# A helical minibinder against a Scleractinia uromodulin-like protein

Target, a uromodulin-like protein from stony corals (possibly a single domain): IISVSKSVFLPDINECSNGNHVCDVNANCTNTRGSHDCTCKKGYVGNGTSCQAEECLNYSSLTSANRKSTIPLAGSPLCDNSISLGWYRFQGAAGTKMPTTCPPTHRCGAHITSWLDGVHSTVAEGQVTRNVCFHLYSNCCRWSTSIKVRNCGSYYVYYFSVVPVCYARYCSTD

Starting binder, 81 residues: QNESEEEELKEEIEEKKEEVIEIMELLAKIAKYIRNNPNLSKKQLRRRLKSMKILSKAVYQIEKEIEELKEELEEVEEENQ

Co-folded model of the target and the binder:
């Protein structure tokens, strides 16, 4: 049993200013009497000492092997014409990311293949806008659409909408 | 050497590719119409889906024709060597 018979008033240290706080880089630090509070910034979720972008925790998975740009079309073609607007992550048999070079046609489960025109984002860049190109008949960007991409550290999430043409699919690769 | 035959085959192939492109764009327009009109009757929806099925079969058939024409073009090109 510890008993303290006298009060000791310590100086109020501003942990937010002196760099001794534990707030996530995506959290706001607020000094309190004798401590500090961390609150995730808008668009981030967590307890303040760990904050992630909401889209990094709330996404739909795309897992079908036939989304890979290396898999020839077999059977009836598919189209991302019923894909709900939202955040998506390639996982499992689909691989991990969109290809960044123009794939052959008649892959990814569709006639029309797709690829990210440019490079994926860094974690520091946050949400970025990228162009997705759709390839048919030797035109690697016959159609295009804008999407958002976010680098969540060990994986990417993509803000997909319905494709501009059928039969087209959002392709993946390892 | 039959350079006129090669050019006719190339033109036919390109015309069929354009037809496929037009059909694929039409399929997307029909799909968009269905998405934007959730109150379609069951009969109206069935008609639109039937149209998409017919157009999909047309794409399949035209792409087969393109492959046949490409094979014919290869044969003509080899004969002209």
């Amino acid at each position: 049993i510890i008993s303290v018979s006298k009060s000791v008033f310590l100086p109020d240290i501003n942990e937010c200013s002196n760099g001794n706080h534990v707030c996530d880089v995506n959290a706001n630090c607020t000094n309190t009497r004798g401590s500090h509070d961390c609150t995730c910034k808008k668009g981030y979720v967590g307890n303040g000492t760990s904050c992630q972008a909401e889209e990094c925790l709330n996404y739909s998975s795309l897992t079908s092997a036939n989304r890979k740009s290396t898999i020839p079309l077999a059977g009836s073609p598919l189209c991302d014409n019923s894909i709900s607007l939202g955040w998506y992550r390639f996982q499992g048999a689909a691989g991990t990311k969109m290809p960044t070079t123009c794939p052959p046609t008649h892959r990814c489960g569709a006639h029309i293949t797709s690829w990210l025109d440019g490079v994926h984002s860094t974690v520091a860049e946050g949400q970025v806008t990228r162009n997705v190109c759709f390839h048919l008949y030797s035109n690697c960007c016959r159609w295009s659409t804008s999407i958002k991409v976010r680098n969540c550290g060990s994986y990417y999430v993509y803000y997909f909408s319905v494709v501009p043409v059928c039969y087209a699919r959002y392709c993946s690769t390892d | 050497q039959n350079e006129s035959e090669e050019e006719e085959l190339k033109e036919e192939i390109e015309e069929k590719k354009e037809e496929v492109i037009e059909i694929m764009e039409l399929l997307a327009k029909i799909a968009k119409y269905i998405r934007n009109n959730p109150n379609l009757s069951k009969k109206q929806l069935r008609r639109r889906l039937k149209s998409m099925k017919i157009l999909s079969k047309a794409v399949y058939q035209i792409e087969k024709e393109i492959e046949e024409l490409k094979e014919e073009l290869e044969e003509v090109e080899e004969e002209n060597q």

The target site consisted mostly of loops. It included His106, His111, Ile112, Leu136 and Tyr137, the stretch from Val162 to Tyr167, and Pro77 and Asn81, while a strand supplied Arg142 and Trp143. The binder lay against it mainly through helix 1, supported by helix 2.

Every structure and outcome here was computed by a model, and none was measured at the bench. Each design was built from and compared with the current lead, initially the starting binder. All swaps were in the binder.

## Helix 1 and the surface around target Trp143

The first design changed isoleucine 21 to proline, leucine 27 to phenylalanine and glutamate 63 to aspartate. Ile21 had rested against target Tyr137, Arg142 and Trp143, and Leu27 against Tyr167, while Glu63 on helix 2 had hydrogen-bonded to His106, His111 and Tyr137. The result was a large predicted loss. The model could not place the binder reliably. Proline may have disrupted helix 1, although the swaps were not tested separately.

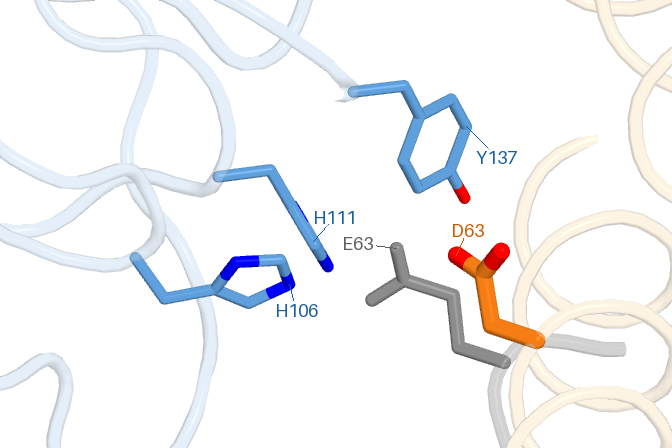
Glutamate 63 to aspartate, laid onto the earlier pose, with the old side chain gray, the new one orange and target His106, His111 and Tyr137 blue. In every panel, a dashed line is a polar contact in that particular model; the text counts only contacts that most of the models share.

Swapping alanine 28 to lysine replaced a methyl group that had touched target Val165. Predicted affinity fell sharply. The binder took a different pose, in which Lys28 had no stable partner. A long, charged side chain probably did not fit this close, nonpolar contact.

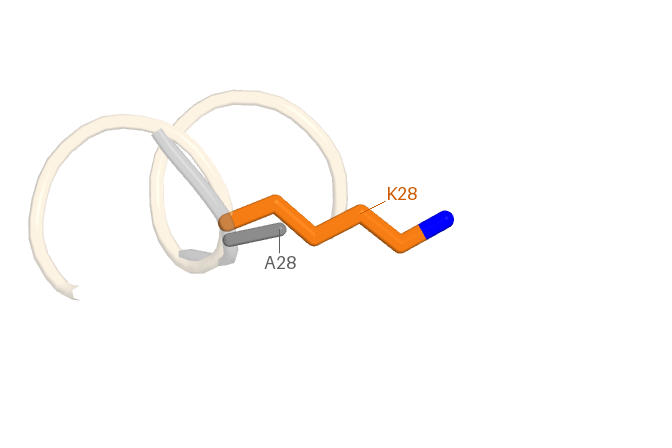
Alanine 28 to lysine, with the old binder laid onto the new pose.

Next came methionine 24 to asparagine, leucine 26 to lysine and arginine 35 to glutamine. Met24 had touched target His111, Ile112 and Cys166, with a backbone hydrogen bond to Cys166. Leu26 had no regular contact, and Arg35 had met target Val162 and bonded to the Asn81 backbone. This design was predicted to bind much more weakly. In a shifted pose, Asn24 met target Trp143 and Val165, while Lys26 and Gln35 found no lasting partners. Losing methionine's nonpolar bulk may have contributed.

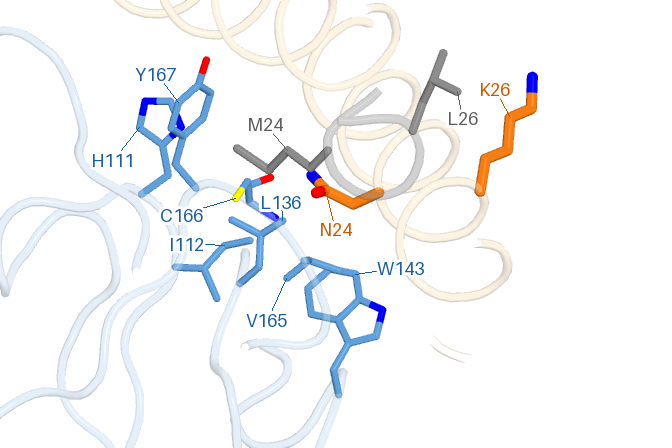
Methionine 24 to asparagine and leucine 26 to lysine, with target His111, Ile112, Leu136, Trp143, Val165, Cys166 and Tyr167.

Changing isoleucine 21 to glycine removed the side chain beside target Tyr137, Arg142 and Trp143. By the model, the design was far less likely to bind. The pose changed, leaving Gly21 without consistent contact. Glycine offers no side chain for aromatic rings to rest on and also destabilizes helices, so either effect could have mattered.

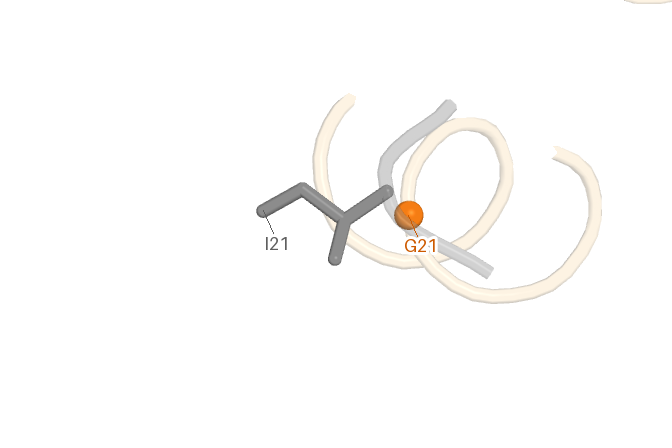
Isoleucine 21 to glycine, with the old binder superimposed on the new pose.

## The flanks at target Tyr137 and Asn81

The swap of lysine 17 to glutamine altered a helix 1 residue lying against target Tyr137. Predicted binding was essentially unchanged, and the swap was not kept. Gln17 touched the same tyrosine, suggesting that the contact did not need a positive charge.

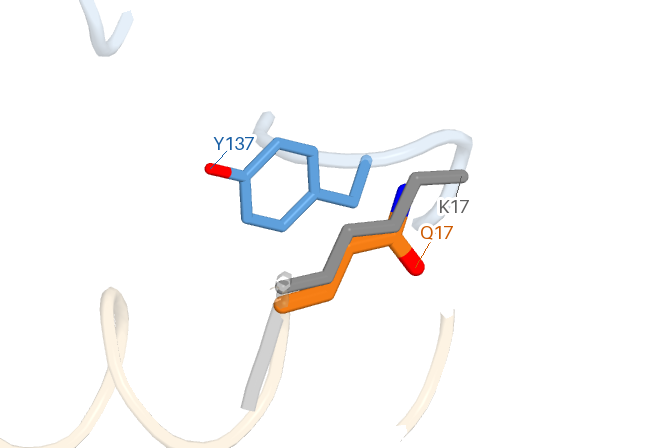
Lysine 17 to glutamine, beside target Tyr137.

Another design combined lysine 17 to phenylalanine, alanine 28 to tryptophan and serine 56 to phenylalanine. The old residues had touched target Tyr137, Val165 and Tyr167, respectively, with Ser56 on helix 2 also forming a hydrogen bond. The swaps were predicted to impair binding severely. No dependable pose emerged. Crowding at position 28 would agree with the lysine result there, but any of the new rings could have contributed.

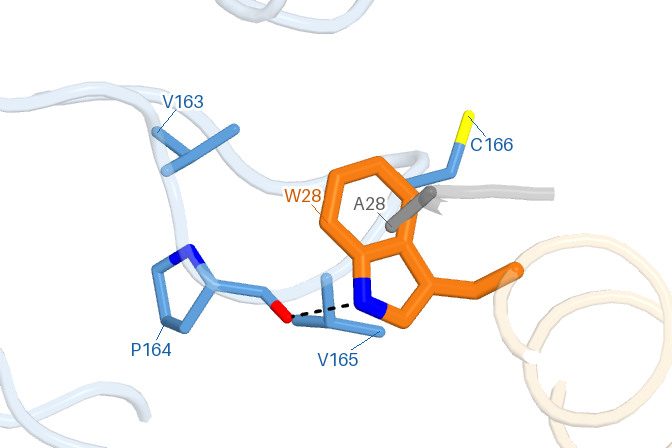
Alanine 28 to tryptophan, with target Val163, Pro164, Val165 and Cys166.

Arginine 35 to tyrosine, serine 56 to threonine and glutamate 63 to leucine were tried together. Arg35 had hydrogen-bonded to target Asn81, Ser56 to Tyr167, and Glu63 to His106, His111 and Tyr137. Predicted affinity fell. The binder sat differently, with none of the new residues steadily engaged. Those polar contacts may collectively have helped to orient it.

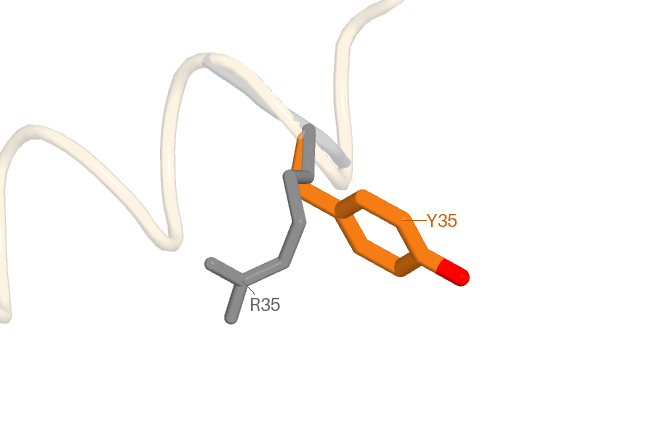
Arginine 35 to tyrosine, with the old binder overlaid on the new pose.

Alanine 31 to leucine enlarged a helix 1 side chain next to target Asn81. The prediction stayed about level, and the current lead was retained. Leu31 reached target Cys166 as well as Asn81, and binder Val59 met target His111. There was evidently room for leucine, though the added contacts brought no clear benefit.

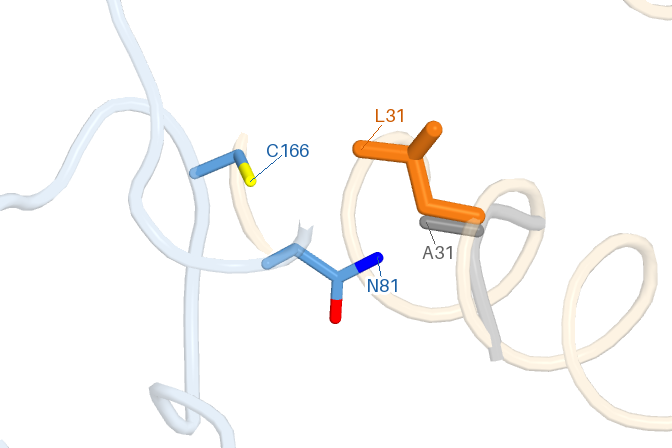
Alanine 31 to leucine, with target Asn81 and Cys166.

## Both helices, from target Tyr137 to Tyr167

The next design carried glutamate 3 to methionine, lysine 17 to arginine and serine 56 to glutamine. Glu3 had no persistent contact, Lys17 had touched target Tyr137, and Ser56 had hydrogen-bonded to Tyr167. A large predicted loss followed. Met3 remained unengaged, Arg17 still met Tyr137, and Gln56 touched Tyr167 without the hydrogen bond. That bond may have mattered, but the contacts hardly explained so large a drop.

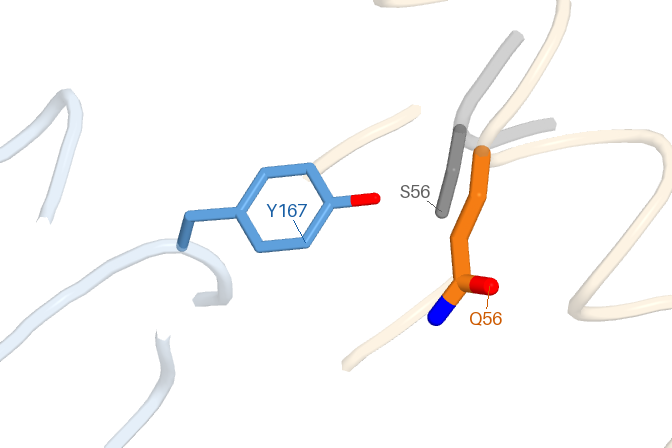
Serine 56 to glutamine, beside target Tyr167.

Lysine 17 to isoleucine again changed the residue resting on target Tyr137. This version was predicted to bind more weakly. Ile17 kept that contact and binder Ile66 joined it, but binder Ile21 lost its hold on the tyrosine. Since glutamine had been tolerated, branching near the backbone may have disturbed the local fit.

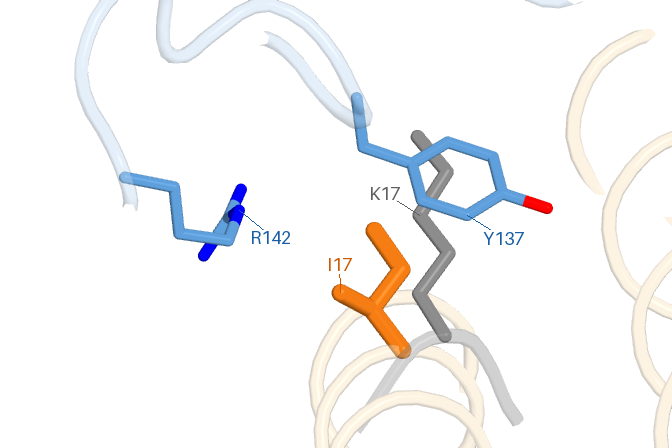
Lysine 17 to isoleucine, with target Tyr137 and Arg142.

Lysine 17 to glutamine and alanine 31 to leucine were then combined with arginine 35 to glutamine. Lys17 had touched target Tyr137, Ala31 had touched Asn81, and Arg35 both Asn81 and Val162. The combination gave a predicted loss. Gln17 and Leu31 made the contacts they had made singly, while Gln35 kept the bond to Asn81 but lost Val162. Because the other swaps were neutral alone, the change at 35 was a plausible cause, though a joint effect remained possible.

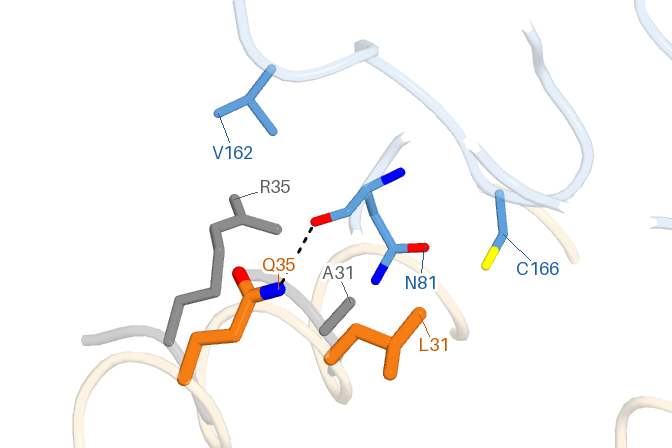
Arginine 35 to glutamine and alanine 31 to leucine, with target Asn81, Val162 and Cys166.

## The middle of helix 1 and the target loop around Cys166

One design made the swaps methionine 24 to phenylalanine, glutamate 25 to tryptophan and leucine 27 to phenylalanine. Met24 had sat among target His111, Ile112 and Cys166, Glu25 had hydrogen-bonded to Trp143, and Leu27 had touched Tyr167. Predicted affinity dropped steeply. All the new rings found partners: Phe24 added target Leu136 and Tyr167, Trp25 met Trp143 and Val165, and Phe27 added Cys166. However, the hydrogen bond at 25 disappeared, and binder Val20 and Ser56 lost packing against the target tyrosines. The extra bulk may have spoiled the surrounding fit.

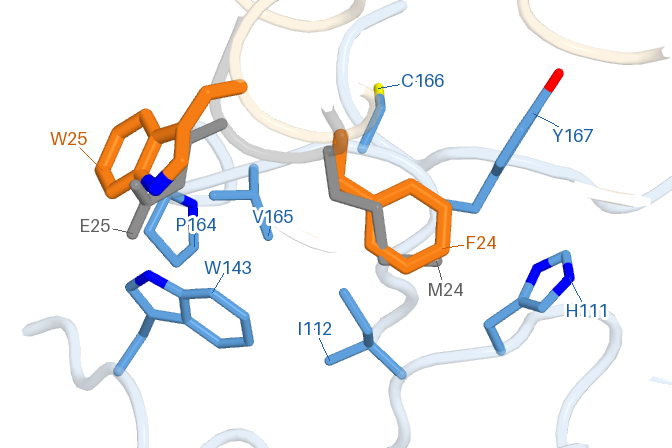
Methionine 24 to phenylalanine and glutamate 25 to tryptophan, with target His111, Ile112, Trp143, Pro164, Val165, Cys166 and Tyr167.

Leucine 27 to tyrosine came with alanine 31 to leucine and serine 56 to glutamine. Leu27 and Ser56 had both contacted target Tyr167, and Ala31 had touched Asn81. The design was predicted to bind more tightly and became the current lead, carrying all three swaps forward. In a shifted pose, Tyr27 lay against target Val165 and Cys166, Leu31 against Pro164, and Gln56 against Cys166 and Tyr167. Binder Met24 reached target Trp143 but gave up its backbone hydrogen bond. Leu31 had been neutral alone and Gln56 had appeared in a losing design, so the gain probably reflected how the set fitted this loop together.

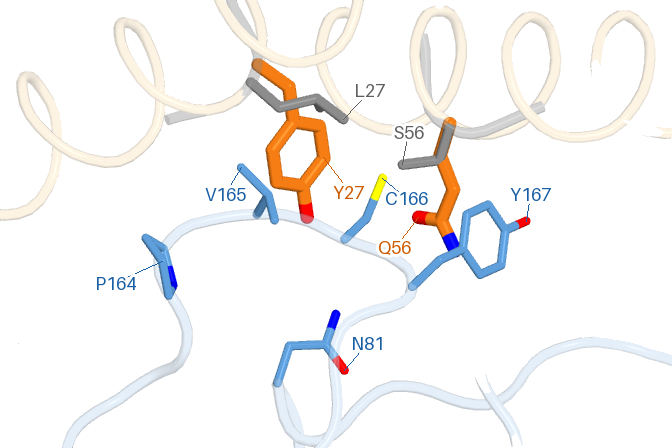
Leucine 27 to tyrosine and serine 56 to glutamine, with the old binder laid onto the new pose near target Asn81, Pro164, Val165, Cys166 and Tyr167.

On this lead, leucine 31 to phenylalanine changed the residue touching target Pro164. Predicted affinity held about steady, and leucine was kept. Phe31 met target Val162 instead, suggesting that this position could accommodate several nonpolar shapes.

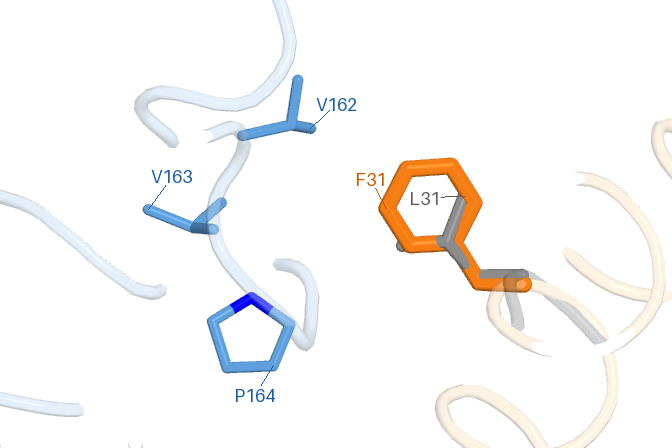
Leucine 31 to phenylalanine, with target Val162, Val163 and Pro164.

## Binder positions 24 and 25 beside the target strand

Methionine 24 to phenylalanine was next combined with glutamate 25 to leucine and alanine 28 to leucine. In the current lead, Met24 contacted target Trp143, Val165, Cys166 and Tyr167. Glu25 only grazed Arg142 and Trp143, and Ala28 brushed Trp143, Pro164 and Val165. The model made this design much less likely to bind. The pose changed, and none of the new side chains held a contact. Crowding was a possible cause, though no single swap could be blamed.

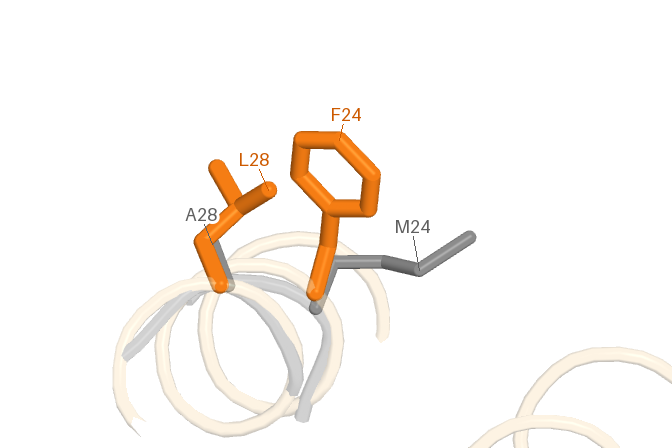
Methionine 24 to phenylalanine and alanine 28 to leucine, with the old binder laid onto the new pose.

Methionine 24 to glutamine changed only the side chain between target Trp143 and the Val165 to Tyr167 stretch. The swap was predicted to impair binding. The binder adopted another pose, with Gln24 no longer reliably touching the target. Glutamine is similar to methionine in length, so its polar amide was the likely mismatch with this largely nonpolar surface.

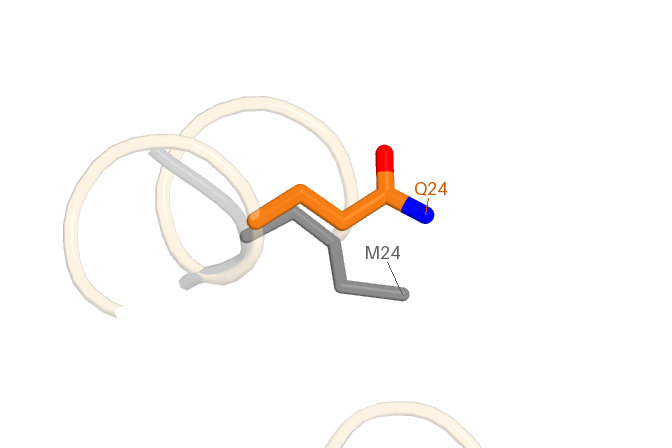
Methionine 24 to glutamine, with the old binder superimposed on the new pose.

Glutamate 25 to aspartate shortened the acidic side chain that had lightly touched target Arg142 and Trp143. Predicted affinity rose, and this design became the current lead. Asp25 formed a salt bridge with Arg142 and a hydrogen bond to Trp143, while binder Ile21 gained contact with target Leu136 and Trp143. The shorter side chain probably positioned its carboxylate better and let the helix settle against the strand.

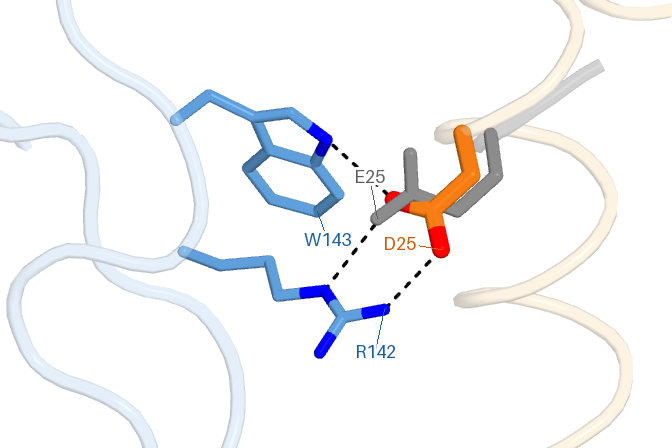
Glutamate 25 to aspartate, with target Arg142 and Trp143.

## The whole interface

The best design overall carried glutamate 25 to aspartate, leucine 27 to tyrosine, alanine 31 to leucine and serine 56 to glutamine. It was predicted to bind more tightly than the starting binder, and its interface was modelled with confidence.

Final sequence: QNESEEEELKEEIEEKKEEVIEIMDLYAKILKYIRNNPNLSKKQLRRRLKSMKILQKAVYQIEKEIEELKEELEEVEEENQ

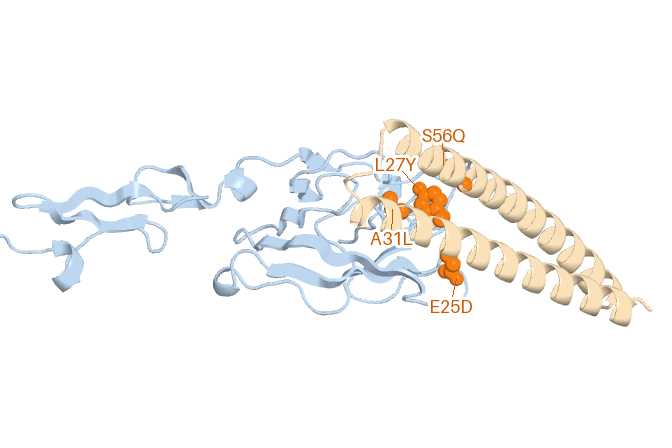
The final complex, with the target pale blue, the binder pale orange and side chains that differ from the start as orange spheres.

The predictions favored a nonpolar center on binder helix 1. Val20 and Ile21 covered target Tyr137, Ile21 also reached Leu136 and Trp143, and a flexible Met24 fitted among Ile112, Trp143, Val165 and Cys166. Beside them, a short acid at binder position 25 suited target Arg142 and Trp143.

Binder Tyr27, Leu31 and Gln56 were favored as a set along target Pro164 to Tyr167. Helix 2 added Tyr60 against target Pro77 and Tyr167, and Glu63 hydrogen-bonded to His106 and Tyr137. Binder position 17 tolerated lysine or glutamine, and position 31 accepted nonpolar residues of several sizes.

The predictions disfavored glycine at 21, a polar residue at 24, isoleucine at 17 and lysine at 28. Every design that enlarged Ala28, replaced Arg35 or added several aromatic rings at once also lost predicted affinity, although most of that evidence came from combined swaps.